Editing an antibody Fv against a carrier domain-containing protein

The target is a carrier domain-containing protein from Gammaproteobacteria, possibly just one domain of it: MGLDAVEFIISIEKHYSITLPDEDLEGLAVVGNFVVYVANACEMQNGNEIEFEEVYETVKCFLYRDFNIPANEINLKSHFVNDLGMG

The starting Fv, numbered sequentially along each chain, is: VH: EVQLVESGGGLVQPGGSLRLSCAASGFTSKNYVIHWVRQAPGKGLEWVGAIVPSLGFTNYADSVKGRFTISADTSKNTAYLQMNSLRAEDTAVYYCARLWVYGRFFSLLYWGQGTLVTVSS VL: DIQMTQSPSSLSASVGDRVTITCRASQVIDRALAWYQQKPGKAPKLLIYAADNLQSGVPSRFSGSGSGTDFTLTISSLQPEDFATYYCQQGDRISMTFGQGTKVEIK

The predicted pose of the binder on its target:
Amino acid sequence: MGLDAVEFIISIEKHYSITLPDEDLEGLAVVGNFVVYVANACEMQNGNEIEFEEVYETVKCFLYRDFNIPANEINLKSHFVNDLGMG
Amino acid sequence: EVQLVESGGGLVQPGGSLRLSCAASGFTSKNYVIHWVRQAPGKGLEWVGAIVPSLGFTNYADSVKGRFTISADTSKNTAYLQMNSLRAEDTAVYYCARLWVYGRFFSLLYWGQGTLVTVSS
Amino acid sequence: DIQMTQSPSSLSASVGDRVTITCRASQVIDRALAWYQQKPGKAPKLLIYAADNLQSGVPSRFSGSGSGTDFTLTISSLQPEDFATYYCQQGDRISMTFGQGTKVEIK
């Protein structure tokens, strides 16, 4: 997992006050899988029901804000590294 | 109690079209993913596709891509499978099922009863 | 594309026998493996999730093991109600893949 991906994960963890262990992140390189995983983590860890749509918008917002990736280049099938360049 | 009920199966000629429905109830949130899984007579389970209804985002198996369209009406808690250009090999019982997530691992806990689609001359 | 290969495709066993079914993934899927039981005319029923976690209401004679690419479903003492077809499924991603199935017949 590249430095950009680590920084992104930390931002998501801080935003939602959750922990995303490295072991869980192996096969989550596709945006859609990550969104579903994060929403489930919010519910499991904090009892917070965060809608998939909100998590997806937050992911797109942070990718634009912190990594200059426009929202129109992001979809649920995007690979963080291969498609979005997060090395 | 989570329940899924498929409907709309029947007999159709090759090249024809049919629309299946999956009515869902007992959900406590809008956070769900609906999968379609089919089973040809005497054969195994084959994943067809999925929709995230709140996002309208879909995924399809290569075998149906371009011919099948999955959609949802969130106000009715119903997902749809529109099947076009049907072939004999599409003959199957079609199930809808709800994604279950444990950690990052995906499985299907809730299933409907299935609806039979027969594509025959 | 992740292929799931089950073995054997069918087996016959007596009540009380230990039954073992294997499933191999074409690539590493960690513990992202589920097992289903399906009886004739019925929808599949989830037995095991995340390789070795028993679903609520499933008898303790069922167990799962494995990680990576090789997985096993075990029935420690086969019962008459266990006559069914069993499927593995990779759950590493939303686009799922099933094994071809293993039919268990009671002698």

All structures and binding effects here are predicted by computation, and none is measured in the laboratory.

The first variant is heavy K30H/N31L, in CDR-H1. Heavy K30 rests against target E51, while heavy N31 touches target E51 and F52 and hydrogen-bonds to the backbone of I50 and F52. The predicted verdict is greatly reduced binding, so the starting design remains the incumbent, the best so far. The variant has no reliable pose. Leucine cannot make side-chain hydrogen bonds, which may matter, but either edit could be responsible.

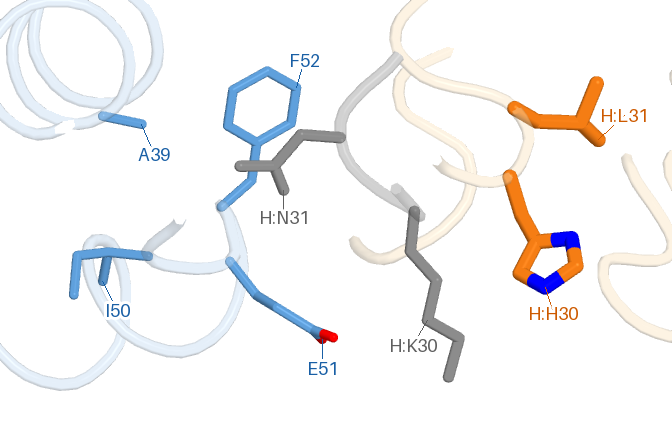
Heavy K30H/N31L laid onto the earlier design's pose near target I50, E51 and F52, with old side chains gray, new ones orange and target residues blue. Dashes in these pictures mark polar contacts in a single prediction; the text counts only contacts that most of the models share.

Light D30E lengthens an aspartate that only grazes target E23. Once it is in the sequence, predicted affinity is about the same, and the incumbent stays. The glutamate lies near the like-charged target E26, apparently at little cost on this fringe of the interface.

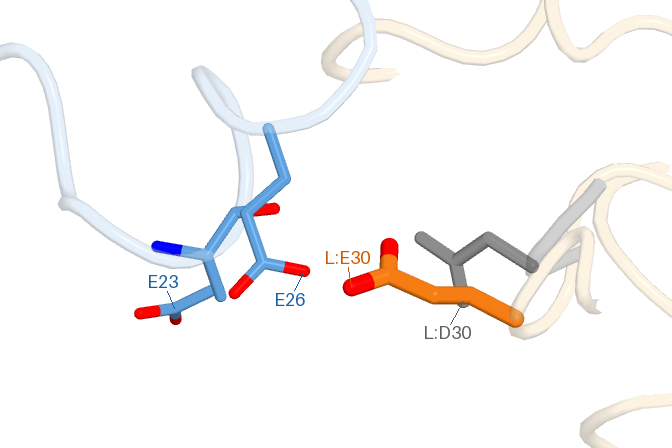
Light D30E beside target E23 and E26.

Heavy N31M replaces the asparagine that bonds to the backbone of target I50 and F52. After this edit, the binder shows a predicted loss in affinity relative to the incumbent. No dependable pose emerges, but the likely problem is that methionine lacks the polar group those backbone atoms need.

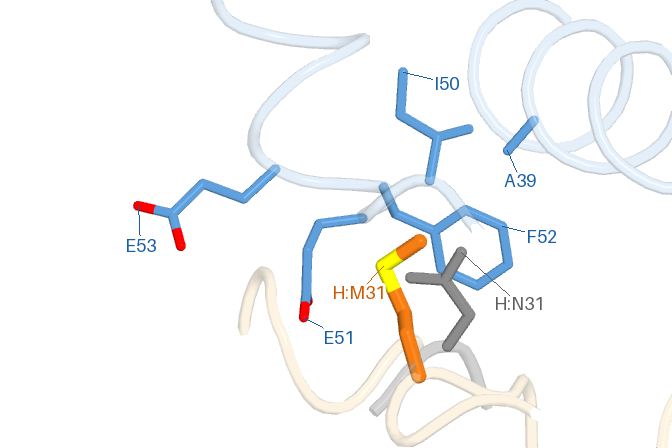
Heavy N31M near target I50, E51 and F52.

Light D92N changes a CDR-L3 aspartate that brushes target G27. Predicted affinity improves, and this variant becomes the incumbent. The asparagine makes the same faint contact, so the contacts do not explain the gain.

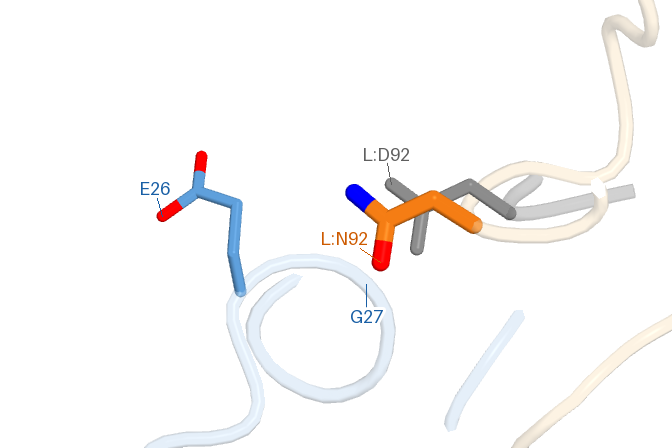
Light D92N beside target E26 and G27.

Heavy N31S shortens the side chain that bonds to the backbone of target I50 and F52. The computed verdict is much weaker binding, and the edit is dropped. The pose is uncertain, but polarity alone seems insufficient: serine probably lacks the reach and paired bonding groups of asparagine.

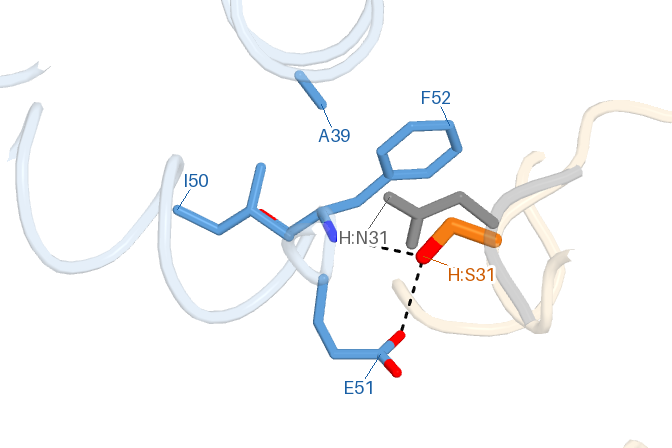
Heavy N31S near target I50, E51 and F52.

The next variant pairs heavy F57Y with light R93F. Heavy F57 lies against target G32, L76 and K77, while light R93 has no consistent partner. With both in place, predicted affinity is far higher, and this is the new incumbent. Heavy Y57 keeps target L76 and K77. Light F93 settles onto target G32, N33 and V36, and its backbone hydrogen-bonds to N33. Nearby, heavy N59 gains a bond to target K77 and heavy F106 meets target V36, though a few other contacts lapse. Covering that patch with an aromatic ring plausibly helps, but neither edit is tested alone.

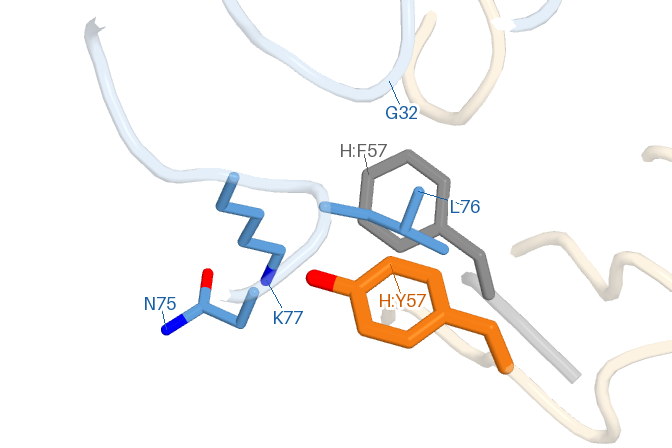
Heavy F57Y beside target G32, L76 and K77.

Heavy Y57M comes with light N92Q. The tyrosine sits on target L76 and K77, and the asparagine now skims target N33. The binder is predicted to lose much of its affinity, so the incumbent stands. With no trustworthy pose, the cause cannot be assigned to either edit.

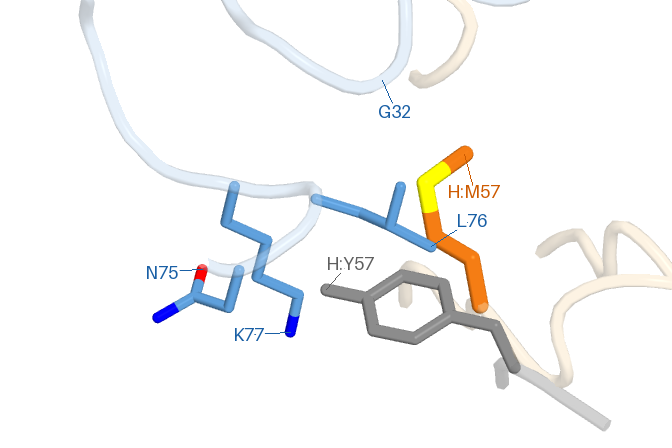
Heavy Y57M near target G32, L76 and K77.

Heavy N31D/Y57F alters the asparagine bonded to target I50 and F52 and the tyrosine on target L76 and K77. Predicted affinity is maintained, and the incumbent is kept. Heavy D31 retains the bond to the target F52 backbone but loses I50 and E51, while heavy F57 keeps both neighbours. Aspartate's resemblance to asparagine probably preserves enough of the anchor, and the tyrosine hydroxyl looks dispensable.

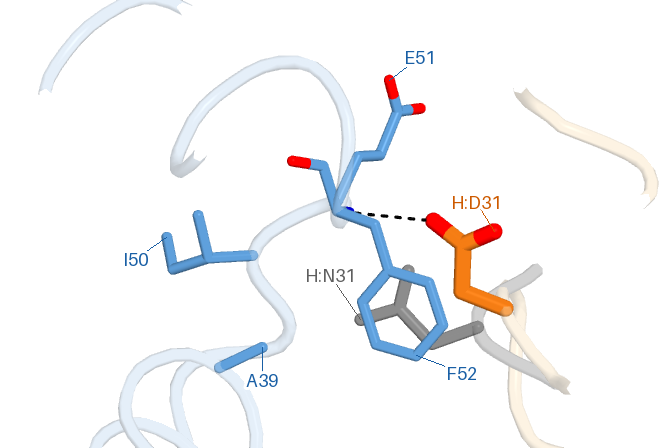
Heavy N31D beside target I50, E51 and F52.

In heavy V33E/R104H, the valine only grazes target F52. The CDR-H3 arginine forms a salt bridge with target D24, bonds to the E23 backbone and leans on L28. The predicted verdict is sharply reduced binding, and both edits are discarded. Heavy H104 bonds to the target D24 backbone and keeps L28, but the salt bridge goes, as do heavy-chain contacts with target V36 and N40. Losing a positive charge and adding a negative one probably suits this acidic target poorly.

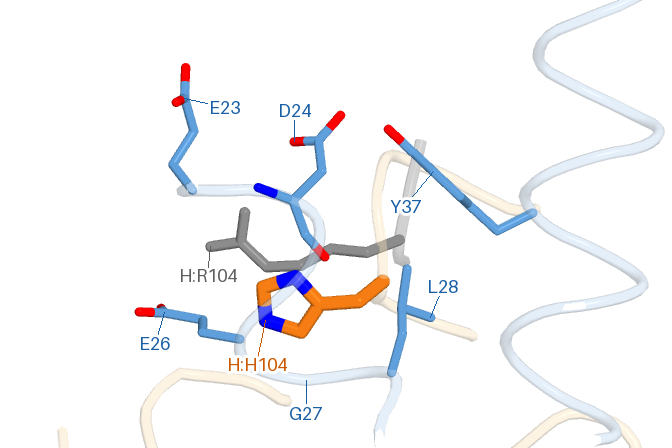
Heavy R104H among target E23, D24, L28 and Y37.

Heavy R104Y changes only the arginine that holds target E23, D24 and L28. With tyrosine there, affinity is expected to be lower, and the incumbent stays. The ring lies against target P21 and L28 but makes neither the salt bridge nor the backbone bond. Nonpolar contact apparently cannot replace those polar interactions.

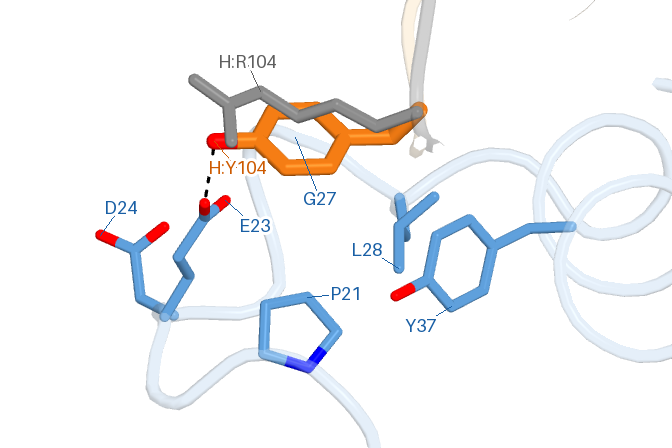
Heavy R104Y among target P21, E23, D24 and L28.

Heavy S54F/L55K edits CDR-H2, where the serine brushes target F52 and E53 and the leucine rests on E53. The modelled binder suffers a large loss in affinity, and the pair is dropped. Yet heavy F54 contacts target F52, E53, Y56 and L76, and heavy K55 forms a salt bridge with E53. These attractive-looking contacts do not account for the result.

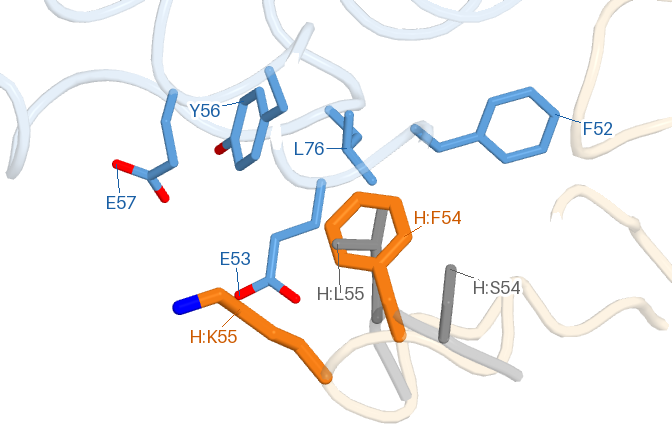
Heavy S54F/L55K beside target F52, E53, Y56 and L76.

Heavy N31L is combined with light F93S. The asparagine grips the target backbone at I50 and F52, and the phenylalanine covers target G32, N33 and V36. Predicted affinity worsens greatly, leaving the incumbent in place. Heavy L31 merely touches target F52, light S93 hardly reaches target N33, and heavy N59 loses target K77. Both sites give up hydrogen bonds and packing, so both may contribute.

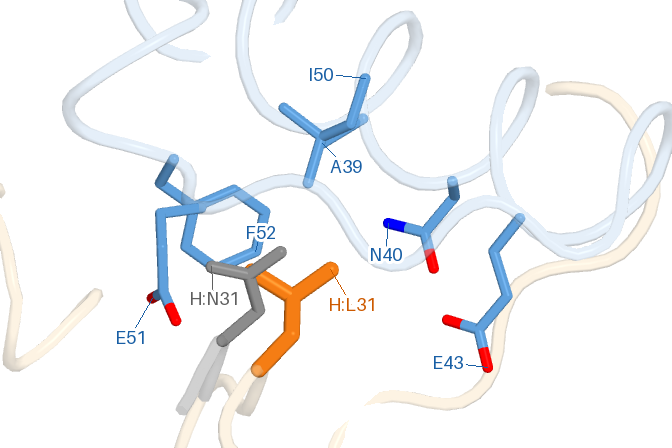
Heavy N31L near target I50, E51 and F52.

Heavy S54N/R104Y replaces the serine skimming target F52 and E53 and the arginine paired with target D24. The computed verdict is reduced binding, and neither edit is kept. Heavy N54 meets target F52, while heavy Y104 spreads over target P21, D24, L28 and Y37. The result resembles R104Y alone, again suggesting that the arginine's polar contacts are missed.

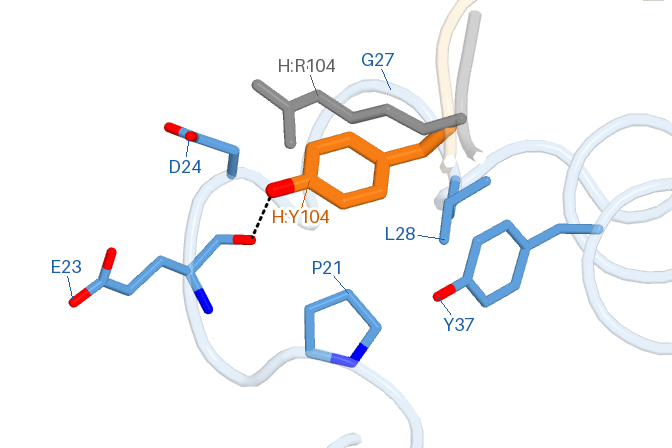
Heavy R104Y among target P21, D24, L28 and Y37.

Heavy Y32H comes with light N92D, which restores the starting aspartate. The tyrosine lightly touches target F52, as the asparagine does target N33. Once both are in, predicted affinity is higher, and this variant becomes the incumbent. Heavy H32 remains marginal, while light D92 sits more firmly against target N33. The earlier preference for asparagine may depend on its surroundings, which now include light F93, or the histidine may supply the gain.

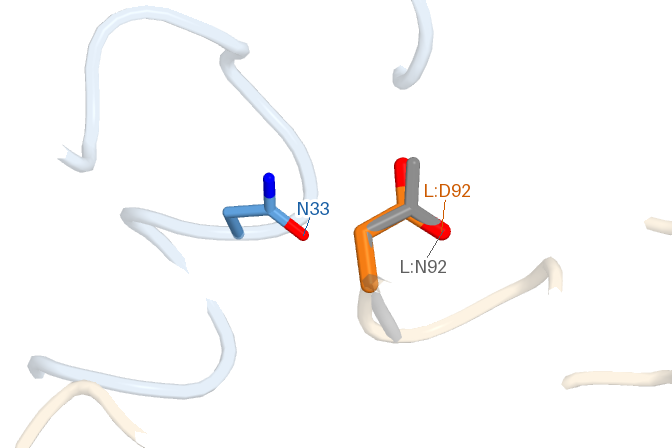
Light N92D beside target N33.

Heavy L55N/R104S changes a leucine now lying on target E53 and L76, and the arginine engaging target E23, D24, L28 and Y37. The binder is predicted to fall far below the incumbent in affinity. Heavy N55 bonds to target E53 but leaves L76, and heavy S104 touches only target G27 and L28. Heavy N31 also loses its backbone bonds, which suggests that the whole fit shifts.

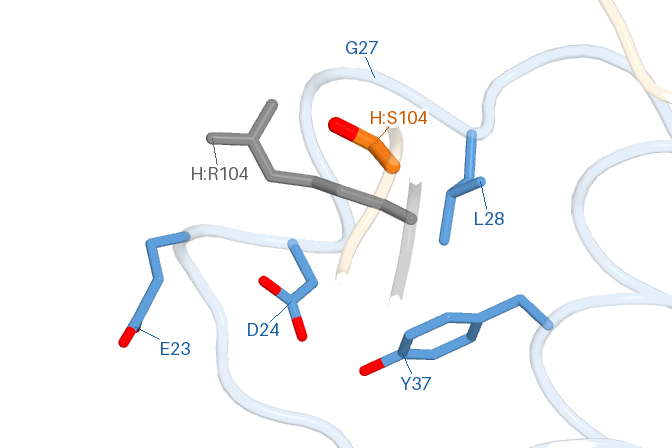
Heavy R104S among target D24, G27, L28 and Y37.

Heavy S29T is paired with light D92V. The serine hydrogen-bonds to target E49, and the aspartate rests on target N33. Predicted affinity is much worse, so the incumbent holds. Light V92 still meets target N33, but heavy T29 has no stable contact. Heavy K30 loses its backbone bond to target E49, and heavy N31 loses target I50 and E51. Threonine's extra methyl may unsettle CDR-H1, though the valine could share the blame.

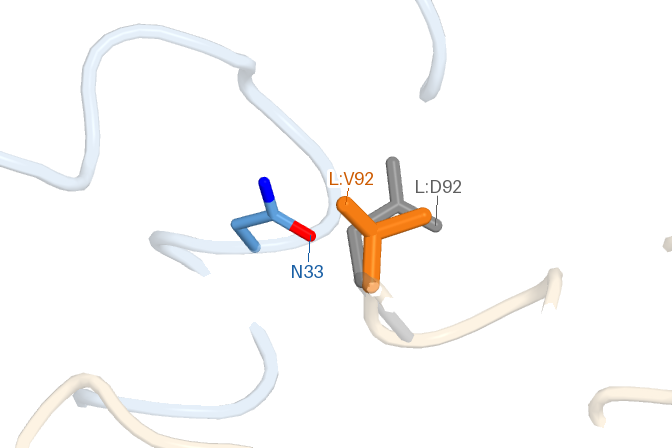
Light D92V beside target N33.

Heavy Y57D accompanies light R31K. The tyrosine contacts target L76 and K77, while the arginine has no lasting partner. The predicted verdict is essentially unchanged binding, and the incumbent stays. Heavy D57 keeps only target L76, and light K31 remains unengaged. A ring thus seems unnecessary at heavy 57.

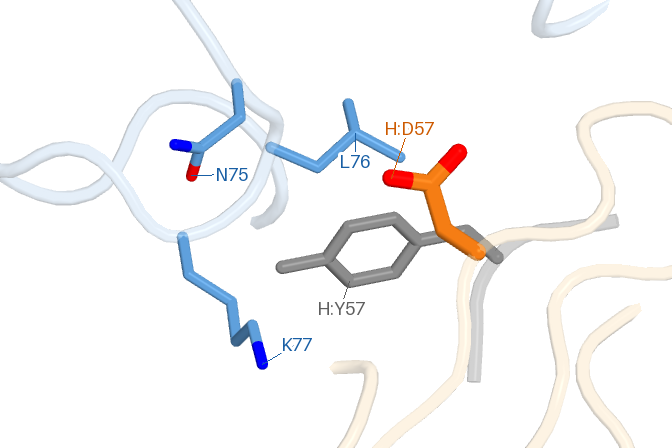
Heavy Y57D near target L76 and K77.

Heavy N59D adds a negative charge to a residue that now only brushes target K77. With it, affinity is expected to stay about level, and the edit is not carried forward. The aspartate forms a salt bridge with target K77, but the cost of shedding water from both charges may cancel the benefit.

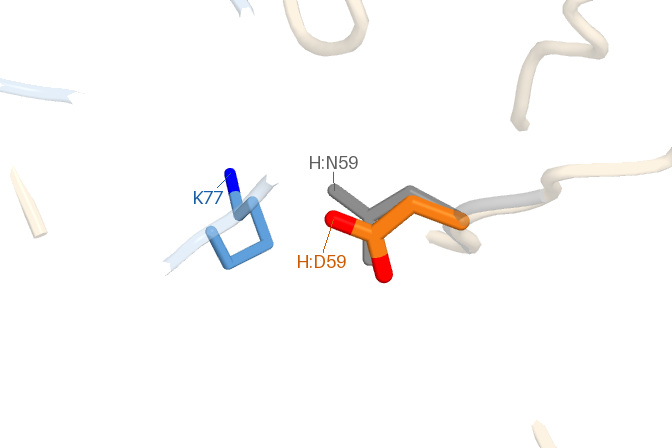
Heavy N59D beside target K77.

The best design overall carries heavy Y32H/F57Y and light R93F, with light 92 back at aspartate. It has a confidently modelled interface and is predicted to bind far better than the start. Its sequence is: VH: EVQLVESGGGLVQPGGSLRLSCAASGFTSKNHVIHWVRQAPGKGLEWVGAIVPSLGYTNYADSVKGRFTISADTSKNTAYLQMNSLRAEDTAVYYCARLWVYGRFFSLLYWGQGTLVTVSS VL: DIQMTQSPSSLSASVGDRVTITCRASQVIDRALAWYQQKPGKAPKLLIYAADNLQSGVPSRFSGSGSGTDFTLTISSLQPEDFATYYCQQGDFISMTFGQGTKVEIK

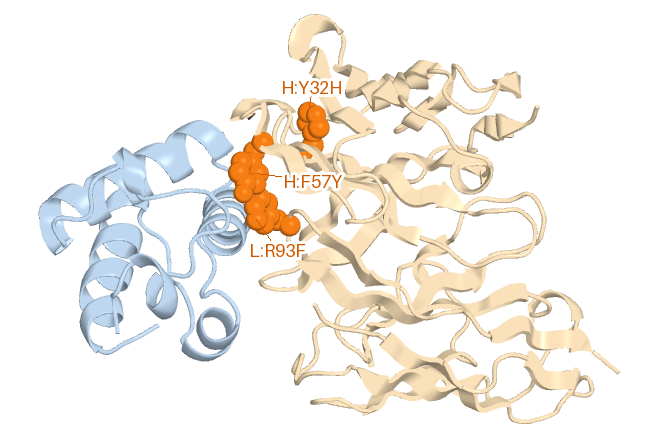
The whole final complex, with the target pale blue, the binder pale orange and side chains that differ from the start as orange spheres.

For this target, the predictions favor asparagine at heavy 31, bonded to the backbone of target I50 and F52, with aspartate tolerated in one pairing. They favor arginine at heavy 104, which offers charge to target D24 and reach across L28 and Y37. Phenylalanine at light 93 appears well suited to target G32, N33 and V36, although that evidence comes from paired edits. Heavy V52, V101 and F106 add nonpolar contact but are never varied.

On less direct evidence, the predictions also favor keeping serine at heavy 29 for target E49, leucine at heavy 55 for target E53 and L76, and aspartate or asparagine at light 92. Heavy 57, heavy 59 and light 30 allow some freedom. The predictions argue against a hydrophobic or shorter side chain at heavy 31, against giving up the arginine at heavy 104, and against assuming that a new salt bridge or extra contact will raise predicted affinity.